# Reading a Barstar-Domain Surface, One Side Chain at a Time

Good afternoon. Our target is a bacterial protein with a barstar (barnase inhibitor) domain, a family named after barstar, the natural inhibitor of the ribonuclease barnase. Our binder is a small designed protein of helices and strands. Here are the two chains.

Target: MNIVAVSIDCSRIADKASFHAVFAEAFGFPSWYGNNMDAWIDCMSSLDDPDAGMTSISVPPDGAVLIKLEKAGGMKARATRQFDDVVECAALVNWRRVQMGARPLLFLAFDDKDI

Starting binder: GEKKVEIIDFSGEDLSKEEFKEKLKEKIEEIKEEESEEDIDRIIIKFPKFLSKQFLEKGRPFLIQLDLLPGQSLEEVVEDFLELI

Folding the sequences together gives this model.
């Protein structure tokens, strides 16, 4: 099994600042992390490259990350922009990989009642 | 544009890994016979018991979202996921 699961407690996300703080904590983004979605995409795109030094979590070659978005229904209502951002930008990370002949890197999972 | 989301529900089912892979592939073939692939943006799979247990401490129902990205077929998207489990 080449998938690493990371849990995100979405009840901690209410705005841009908390979104980036929660993800930076969970994935170990560097202290110079820019707290914007371009930076998020760069860091998340590096999850299969441990030499990049942008995360404390990495996956083996041909591996992937399952992002468990717990309590995401509350986040969707409370911080709709950030919810849309994570969905859209995870798809963008994957699309860039598919364009280069690689496989998707990020998979989003939700509680059944949250979507 | 209008998005089409296909929901494939295995929640609560006591399937082996091989049974899950087989049934999921069968469901994908059914969808292809009934739908145009270019109308489908997303597949949502509700996890069978073994997969819920693998990723959740209490085995709560979880679903995974698989986006159909430009240039991908339904088979490619599903196979990429199945190779990880």
């Amino acid at each position: 099994m080449n998938i690493v699961a990371v849990s995100i407690d979405c009840s901690r996300i209410a705005d841009k600042a908390s979104f980036h703080a929660v993800f930076a904590e969970a994935f170990g983004f560097p202290s110079w992390y820019g707290n914007n979605m371009d930076a998020w995409i760069d860091c998340m795109s590096s999850l299969d490259d441990p030499d990049a030094g942008m995360t404390s979590i990495s996956v083996p070659p041909d591996g992937a990350v399952l992002i468990k978005l717990e309590k995401a229904g509350g986040m969707k209502a409370r911080a709709t922009r950030q919810f849309d951002d994570v969905v859209e930008c995870a798809a963008l990370v994957n699309w860039r990989r598919v364009q280069m002949g690689a496989r998707p890197l990020l998979f989003l999972a939700f509680d059944d009642k949250d979507i | 544009g209008e998005k089409k989301v296909e929901i494939i529900d295995f929640s609560g089912e006591d399937l082996s890994k091989e049974e899950f892979k087989e049934k999921l592939k069968e469901k994908i073939e059914e969808i292809k016979e009934e739908e145009s692939e270019e109308d489908i943006d997303r597949i949502i799979i509700k996890f069978p018991k073994f997969l819920s247990k693998q990723f959740l401490e209490k085995g709560r129902p979880f679903l995974i979202q698989l986006d159909l990205l430009p240039g991908q077929s339904l088979e490619e998207v599903v196979e990429d996921f199945l190779e990880l489990i």

Everything you'll hear, structures and outcomes alike, is computed from models of the two proteins together; nothing has been measured.

Let's see how the starting design sits. The binder's third strand runs alongside a target strand, with Leu63 and Gln65 making backbone hydrogen bonds to the target's Phe110 and Leu108. Phe62 lies on the same strand, against the target's Lys68, Ala109, Phe110 and Asp111.

Helices flank that strand. Binder Phe55 reaches the target's Ile3 and Leu66, while Phe81 and Leu84 meet Phe107. In a nearby loop, Leu69 and Pro70 cover the target's Trp95. Opposite charges pair at the rim: binder Lys46 with target Asp112, and binder Glu83 with target Arg103.

Each mutant is compared with the current lead, and a change is carried forward only if the mutant ranks better. Try guessing before I give each outcome.

## Gln72 to Val

Gln72 sits in a binder loop and touches the target's Val98. The change swaps a polar side chain for a smaller, greasy one.

The mutant is predicted to rank far worse, so the starting design stays the current lead. Val72 still touches Val98, and neighbouring Leu69 now reaches it too. Over on the strand, Phe62 loses Lys68 and Phe110, and Ile64 loses Phe107. The local contacts don't explain so large a drop.

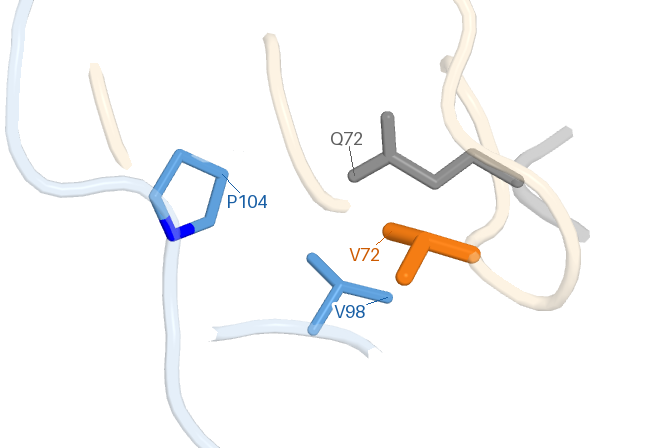
Gln72 to Val, with the old side chain in gray, the new one in orange, and the target's Val98 and Pro104 in blue. Here and below, any dashes link polar atoms that lie close in one sampled model; the description keeps to bonds found in a majority of the models.

## Pro70 to Glu, with Phe81 to His

Pro70, in the loop, rests against the target's Trp95. Phe81, on the third helix, meets the target's Phe107, ring-bearing residue to ring-bearing residue.

The modelled interface deteriorates badly, and the lead is unchanged. The model gives no trustworthy placement for this mutant, so new contacts can't be read. A likely factor is that both changes bring polarity or charge to greasy, aromatic surfaces, but the pair can't be separated.

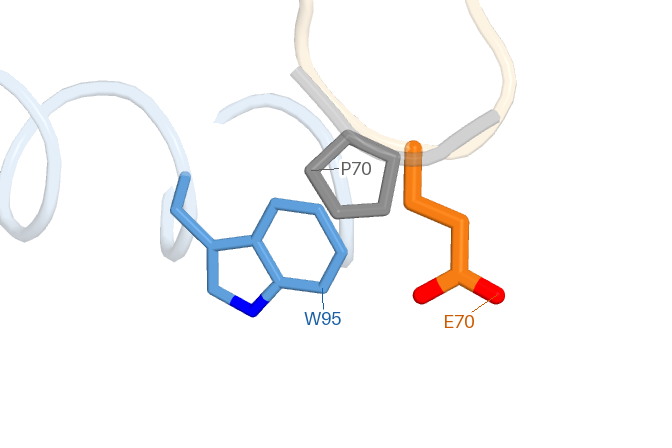
Pro70 to Glu, beside the target's Trp95.

## Phe62 to Leu, with Leu84 to Val

Both changes trim greasy side chains. Phe62 spreads over the target's Lys68, Ala109, Phe110 and Asp111. Leu84, on the third helix, touches Asn2, Ile3, Gly63, Ala64 and Phe107, and its backbone bonds to Asn2.

This mutant ranks better in the prediction and becomes the current lead. Leu62 keeps only Ala109; Val84 keeps Ile3, Ala64 and the backbone bond. Meanwhile, binder Arg60 moves against the target's Asp111 and Lys113, and Glu83 loses its salt bridge with Arg103. Perhaps Arg60's attraction to the acidic Asp111 repays some of the lost contact, though Lys113 carries a like charge. Neither change can claim the gain alone.

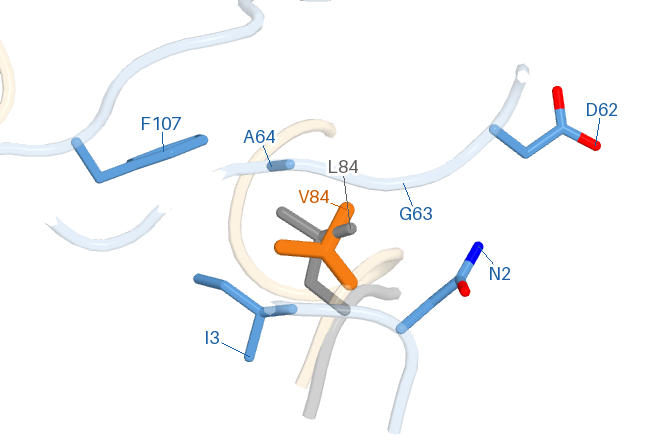
Leu84 to Val, with the target's Asn2, Ile3, Asp62, Gly63, Ala64 and Phe107.

## Arg60 to Gln, with Leu69 to Gln

In the current lead, Arg60 forms a salt bridge with the target's Asp111 and also touches Lys113. Leu69 lies against Ala91, Asn94 and Trp95. Both become glutamine, polar but uncharged.

The pair is expected to hurt, and the lead stands. Gln60 makes no steady contact, and Gln69 keeps only Trp95. Pro61, next door, also loses its contact and backbone bond with Asp112. The likely cost is a lost charge pair, a lost greasy contact, or both.

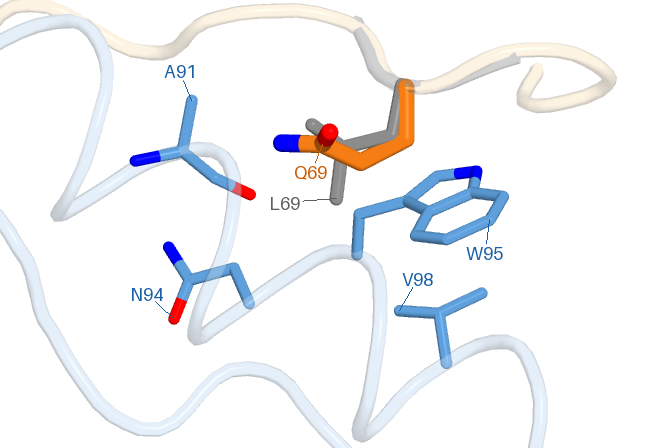
Leu69 to Gln, near the target's Ala91, Asn94, Trp95 and Val98.

## Val77 to Met, with Ile85 to Leu

These changes are quiet ones. Val77, on the third helix, has no steady target contact. Ile85, near the chain's end, only grazes the target's Met1.

The modelled interface improves, and both changes enter the current lead. Met77 still touches nothing on the target, and Leu85 still only grazes Met1. Elsewhere, Leu56 gains Asp111, Leu63 gains Phe110, and Ile64 trades Phe107 for Ala109, while Gln72 lets go of Val98. The direct contacts don't explain the improvement; an effect within the binder is possible, but not shown.

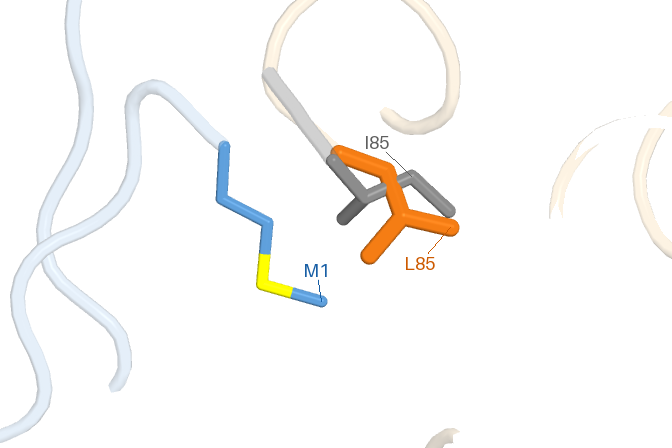
Ile85 to Leu, beside the target's Met1.

## Asp80 to Pro, with Phe81 to Lys

These neighbours share the third helix. Asp80 touches the target's Pro104, and Phe81 covers Phe107.

The mutant ranks far worse by prediction, leaving the lead in place. Again the model offers no dependable placement. Lysine puts a positive charge where an aromatic ring met Phe107, a plausible penalty, but the proline beside it may matter as much.

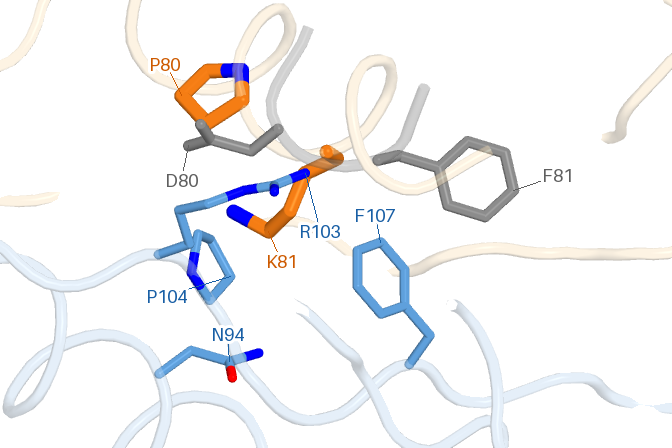
Asp80 to Pro and Phe81 to Lys, with the target's Asn94, Arg103, Pro104 and Phe107.

## Arg42 to Ile, with Leu66 to Val

Arg42, on the second strand, brushes the target's Val87. Leu66, on the third, rests against Phe107.

The modelled interface deteriorates sharply, and the lead doesn't move. Ile42 does gain greasy contact with Val87 and Ala91, but Val66 has no steady contact and the whole binder shifts. Lys46 loses its salt bridge with Asp112, and Phe55 loses Met1 and Ile3. The shorter valine may no longer reach Phe107, though the shift blurs any single cause.

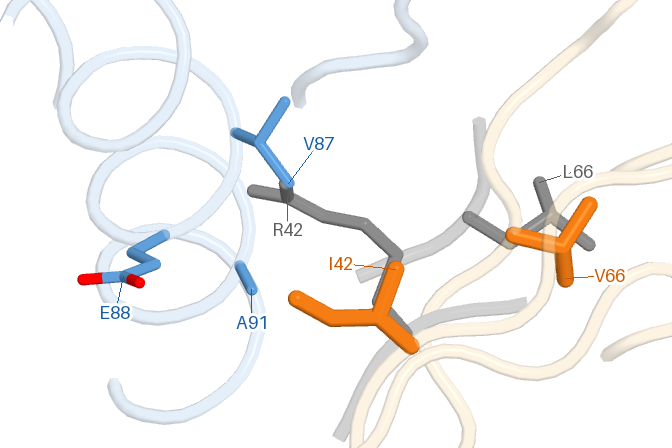
Arg42 to Ile and Leu66 to Val, the old binder laid onto the new pose, with the target's Val87, Glu88 and Ala91.

## Gln65 to Glu

Here is a single change in the middle of the pairing strand. Gln65 touches the target's Phe110, and its backbone bonds to Leu108. Glutamate is nearly the same size but negatively charged.

It is expected to hurt, and by a wide margin; the lead remains. The backbone bond survives, but the contact with Phe110 goes, and Arg60 loses Asp111 and Lys113. A charge is probably harder to accommodate against Phe110 than a neutral amide.

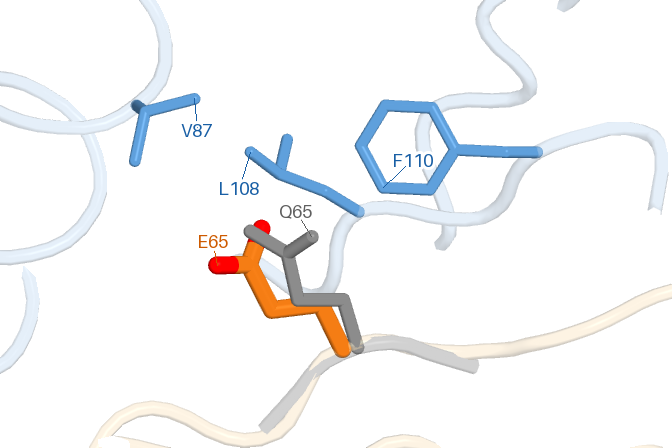
Gln65 to Glu, with the target's Val87, Leu108 and Phe110.

## Ile64 to Val

Ile64, also on the third strand, touches the target's Leu66 and Ala109. The change keeps the greasy character and removes a little bulk.

The mutant ranks better in the prediction and becomes the current lead. Val64 touches Leu66, Leu108 and Ala109 only lightly. Fewer firm contacts don't explain a gain, so we leave the cause open.

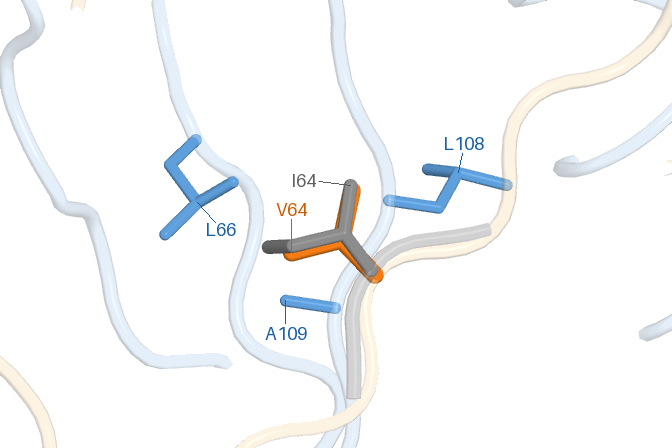
Ile64 to Val, with the target's Leu66, Leu108 and Ala109.

## Gln54 to Leu

Gln54, on the second helix, skims the target's Met1. Leucine offers a greasy partner instead.

The predicted ranking is about the same, so the lead is kept. Leu54 does settle more firmly against Met1. That contact seems to add little at this edge.

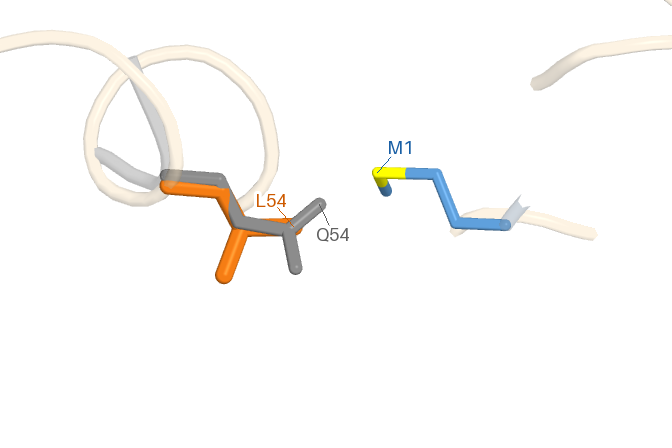
Gln54 to Leu, beside the target's Met1.

## Gln54 to Leu, with Gln65 to Glu

This mutant joins two changes we have met singly. Gln54 skims Met1; Gln65 touches Phe110 and holds Leu108 through its backbone.

The modelled interface deteriorates greatly, and the lead stays. Leu54 again meets Met1, and Glu65 keeps both of its predecessor's contacts. Since leucine alone is nearly neutral, glutamate is the likelier burden, consistent with the cost of its charge.

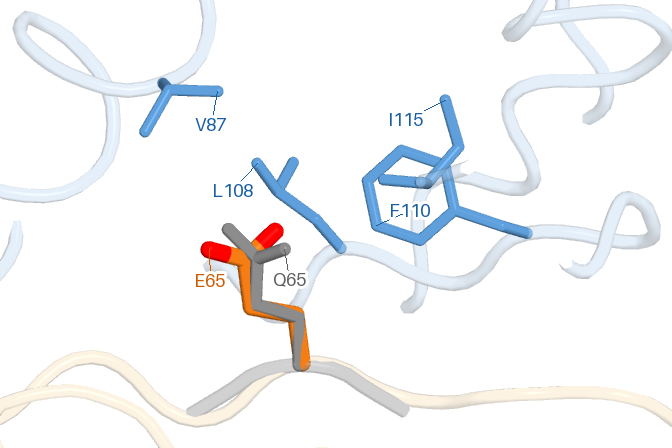
Gln65 to Glu, with the target's Val87, Leu108, Phe110 and Ile115.

## Leu63 to Thr, with Asp67 to Phe

Leu63 touches the target's Phe110, Asp112 and Ile115, with a backbone bond to Phe110. Asp67, further along the strand, just reaches Val87.

The mutant is predicted to rank far worse; nothing is carried forward. Thr63 keeps the backbone bond and adds a side-chain bond to Phe110's backbone, but gives up the other contacts. Phe67 gains Val87. These contacts don't settle which change does the damage.

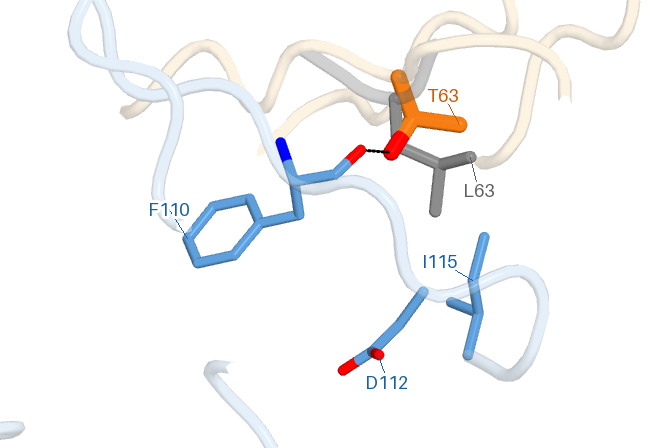
Leu63 to Thr, with the target's Phe110, Asp112 and Ile115.

## Ile44 to Gln, with Leu63 to Thr

Threonine returns with a different partner. Ile44, on the second strand, has no steady target contact in the lead; Leu63 has the contacts just described.

The modelled interface holds level, so the lead is retained. Gln44's side chain bonds to the backbone of Ile115, while Thr63 keeps only its backbone bond to Phe110. The new polar bond may offset the lost greasy contact.

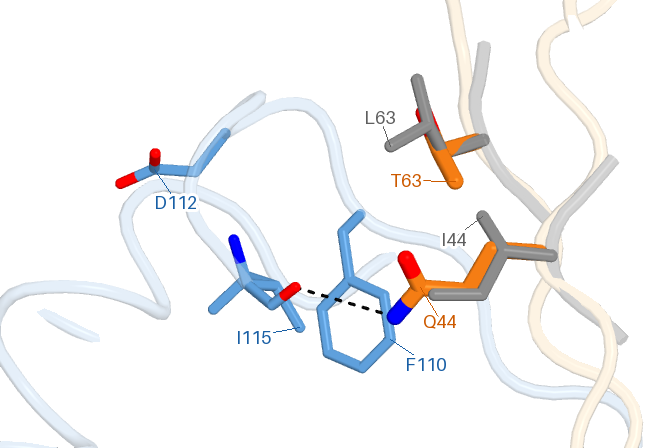
Leu63 to Thr and Ile44 to Gln, with the target's Phe110, Asp112 and Ile115.

## Gln65 to Ile, with Phe81 to Ile

Gln65 touches Phe110 and bonds to Leu108 through its backbone; Phe81 meets Phe107. Both become isoleucine.

This pair is expected to hurt severely, and the lead is untouched. Both isoleucines keep those contacts. The losses lie elsewhere: Phe55 leaves Met1 and Ala5, and Leu69 leaves Asn94. The local contacts don't explain the result.

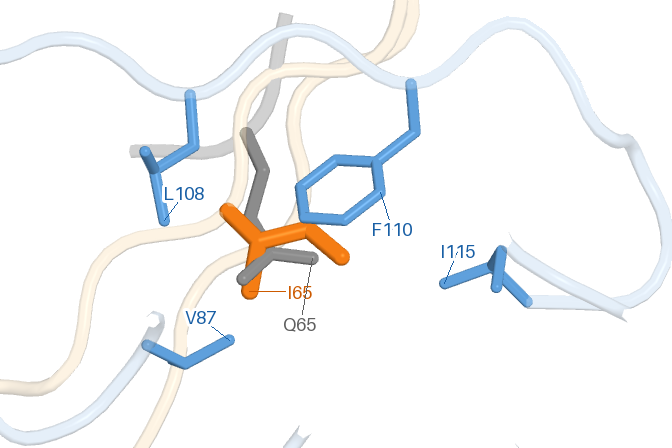
Gln65 to Ile, with the target's Val87, Leu108, Phe110 and Ile115.

## Gln54 to Glu, with Phe55 to Tyr

Gln54 skims Met1. Phe55 fills a greasy patch of Met1, Ile3, Ala5 and Leu66, and its backbone bonds to Lys68.

The mutant ranks worse in the prediction, and the lead holds. Glu54 still skims Met1. Tyr55 keeps Met1, Leu66 and the backbone bond, but loses Ile3 and Ala5. Tyrosine's polar hydroxyl may suit this patch poorly, though glutamate may contribute.

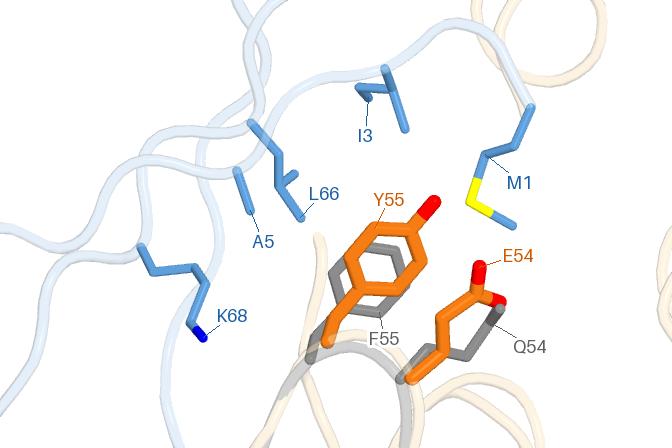
Phe55 to Tyr and Gln54 to Glu, with the target's Met1, Ile3, Ala5, Leu66 and Lys68.

## Leu62 to Met, with Phe81 to Ile

Leu62, itself a replacement carried in the lead, touches Ala109. Phe81 covers Phe107.

The modelled interface deteriorates, and the lead remains. Met62 adds Leu66 to Ala109, Ile81 still meets Phe107, and Asp80 gains a salt bridge with Arg103. Leu56 loses Asp111. On contacts alone, the decline is unexplained.

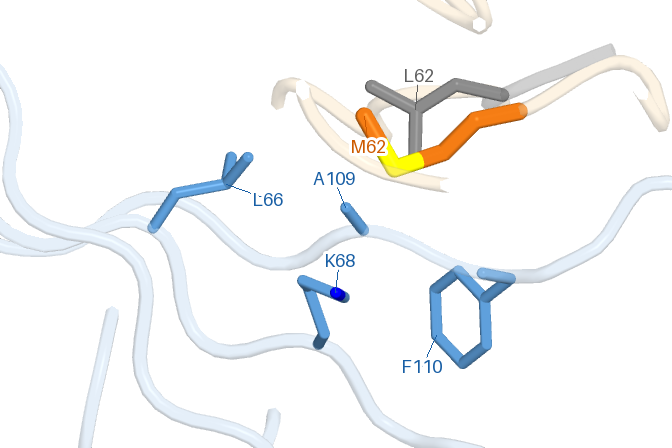
Leu62 to Met, with the target's Leu66, Lys68, Ala109 and Phe110.

## Phe55 to Leu, with Asp67 to Glu

Phe55 covers Met1, Ile3, Ala5 and Leu66, with its backbone bond to Lys68. Asp67 just reaches Val87.

The mutant is predicted to rank far worse, and the lead is unchanged. Leu55 merely grazes Ile3 and loses the bond to Lys68, while Glu67 gains Val87 and Ala91. The smaller, ringless leucine probably fills the patch less well, but Glu67 may share the blame.

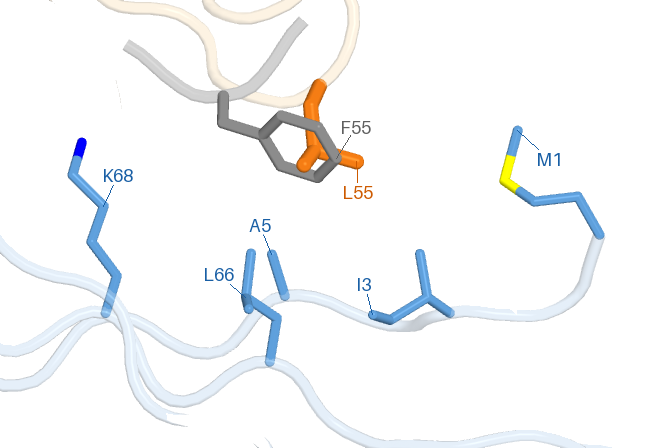
Phe55 to Leu, with the target's Met1, Ile3, Ala5, Leu66 and Lys68.

## The overall best

The overall best is the lead set by Ile64 to Val. It also carries Phe62 to Leu, Leu84 to Val, Val77 to Met and Ile85 to Leu, and it is predicted to rank far better than the start.

Final binder: GEKKVEIIDFSGEDLSKEEFKEKLKEKIEEIKEEESEEDIDRIIIKFPKFLSKQFLEKGRPLLVQLDLLPGQSLEEMVEDFLEVL

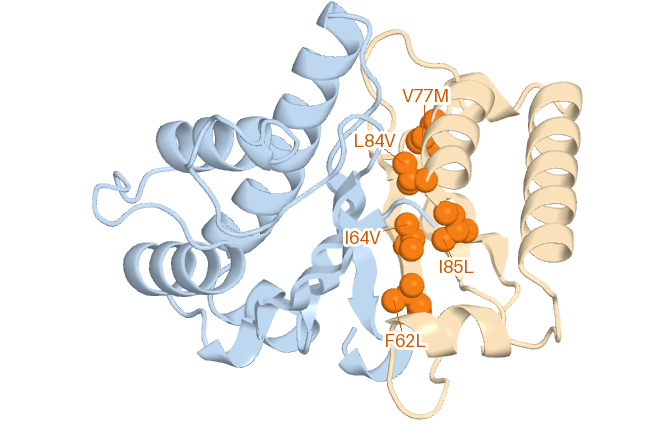
The whole final complex, target in pale blue and binder in pale orange, with the side chains that differ from the start as orange spheres.

## What this target wants from a binder

The predictions favor a strand that pairs with the target's Leu108 and Phe110 through its backbone. At position 65 in that strand, keep the neutral glutamine: glutamate is predicted to be costly even alone, and isoleucine fares badly in company. Position 64 favors valine over isoleucine. Leucine at 62 and valine at 84 arrive together in a better design, so compact greasy residues look suitable there, without separate proof.

Keep phenylalanine at 55 for the patch of Met1, Ile3, Ala5 and Leu66, and at 81 facing Phe107. Every replacement tried at either position ranks worse, though always alongside another change. Leu66 on the binder also faces Phe107, and its shortening coincides with a shifted pose.

Around the target's Trp95, Leu69 and Pro70 supply greasy contact; avoid adding polarity or charge there without a test of each change alone. At the rim, Lys46 and Arg60 suit the acidic Asp112 and Asp111.

Some positions look more forgiving. Gln54 accepts leucine with little predicted effect, and Leu63 accepts threonine when Gln44 accompanies it. And Gln72 to Val is a useful caution: a contact can survive while the predicted interface gets much worse.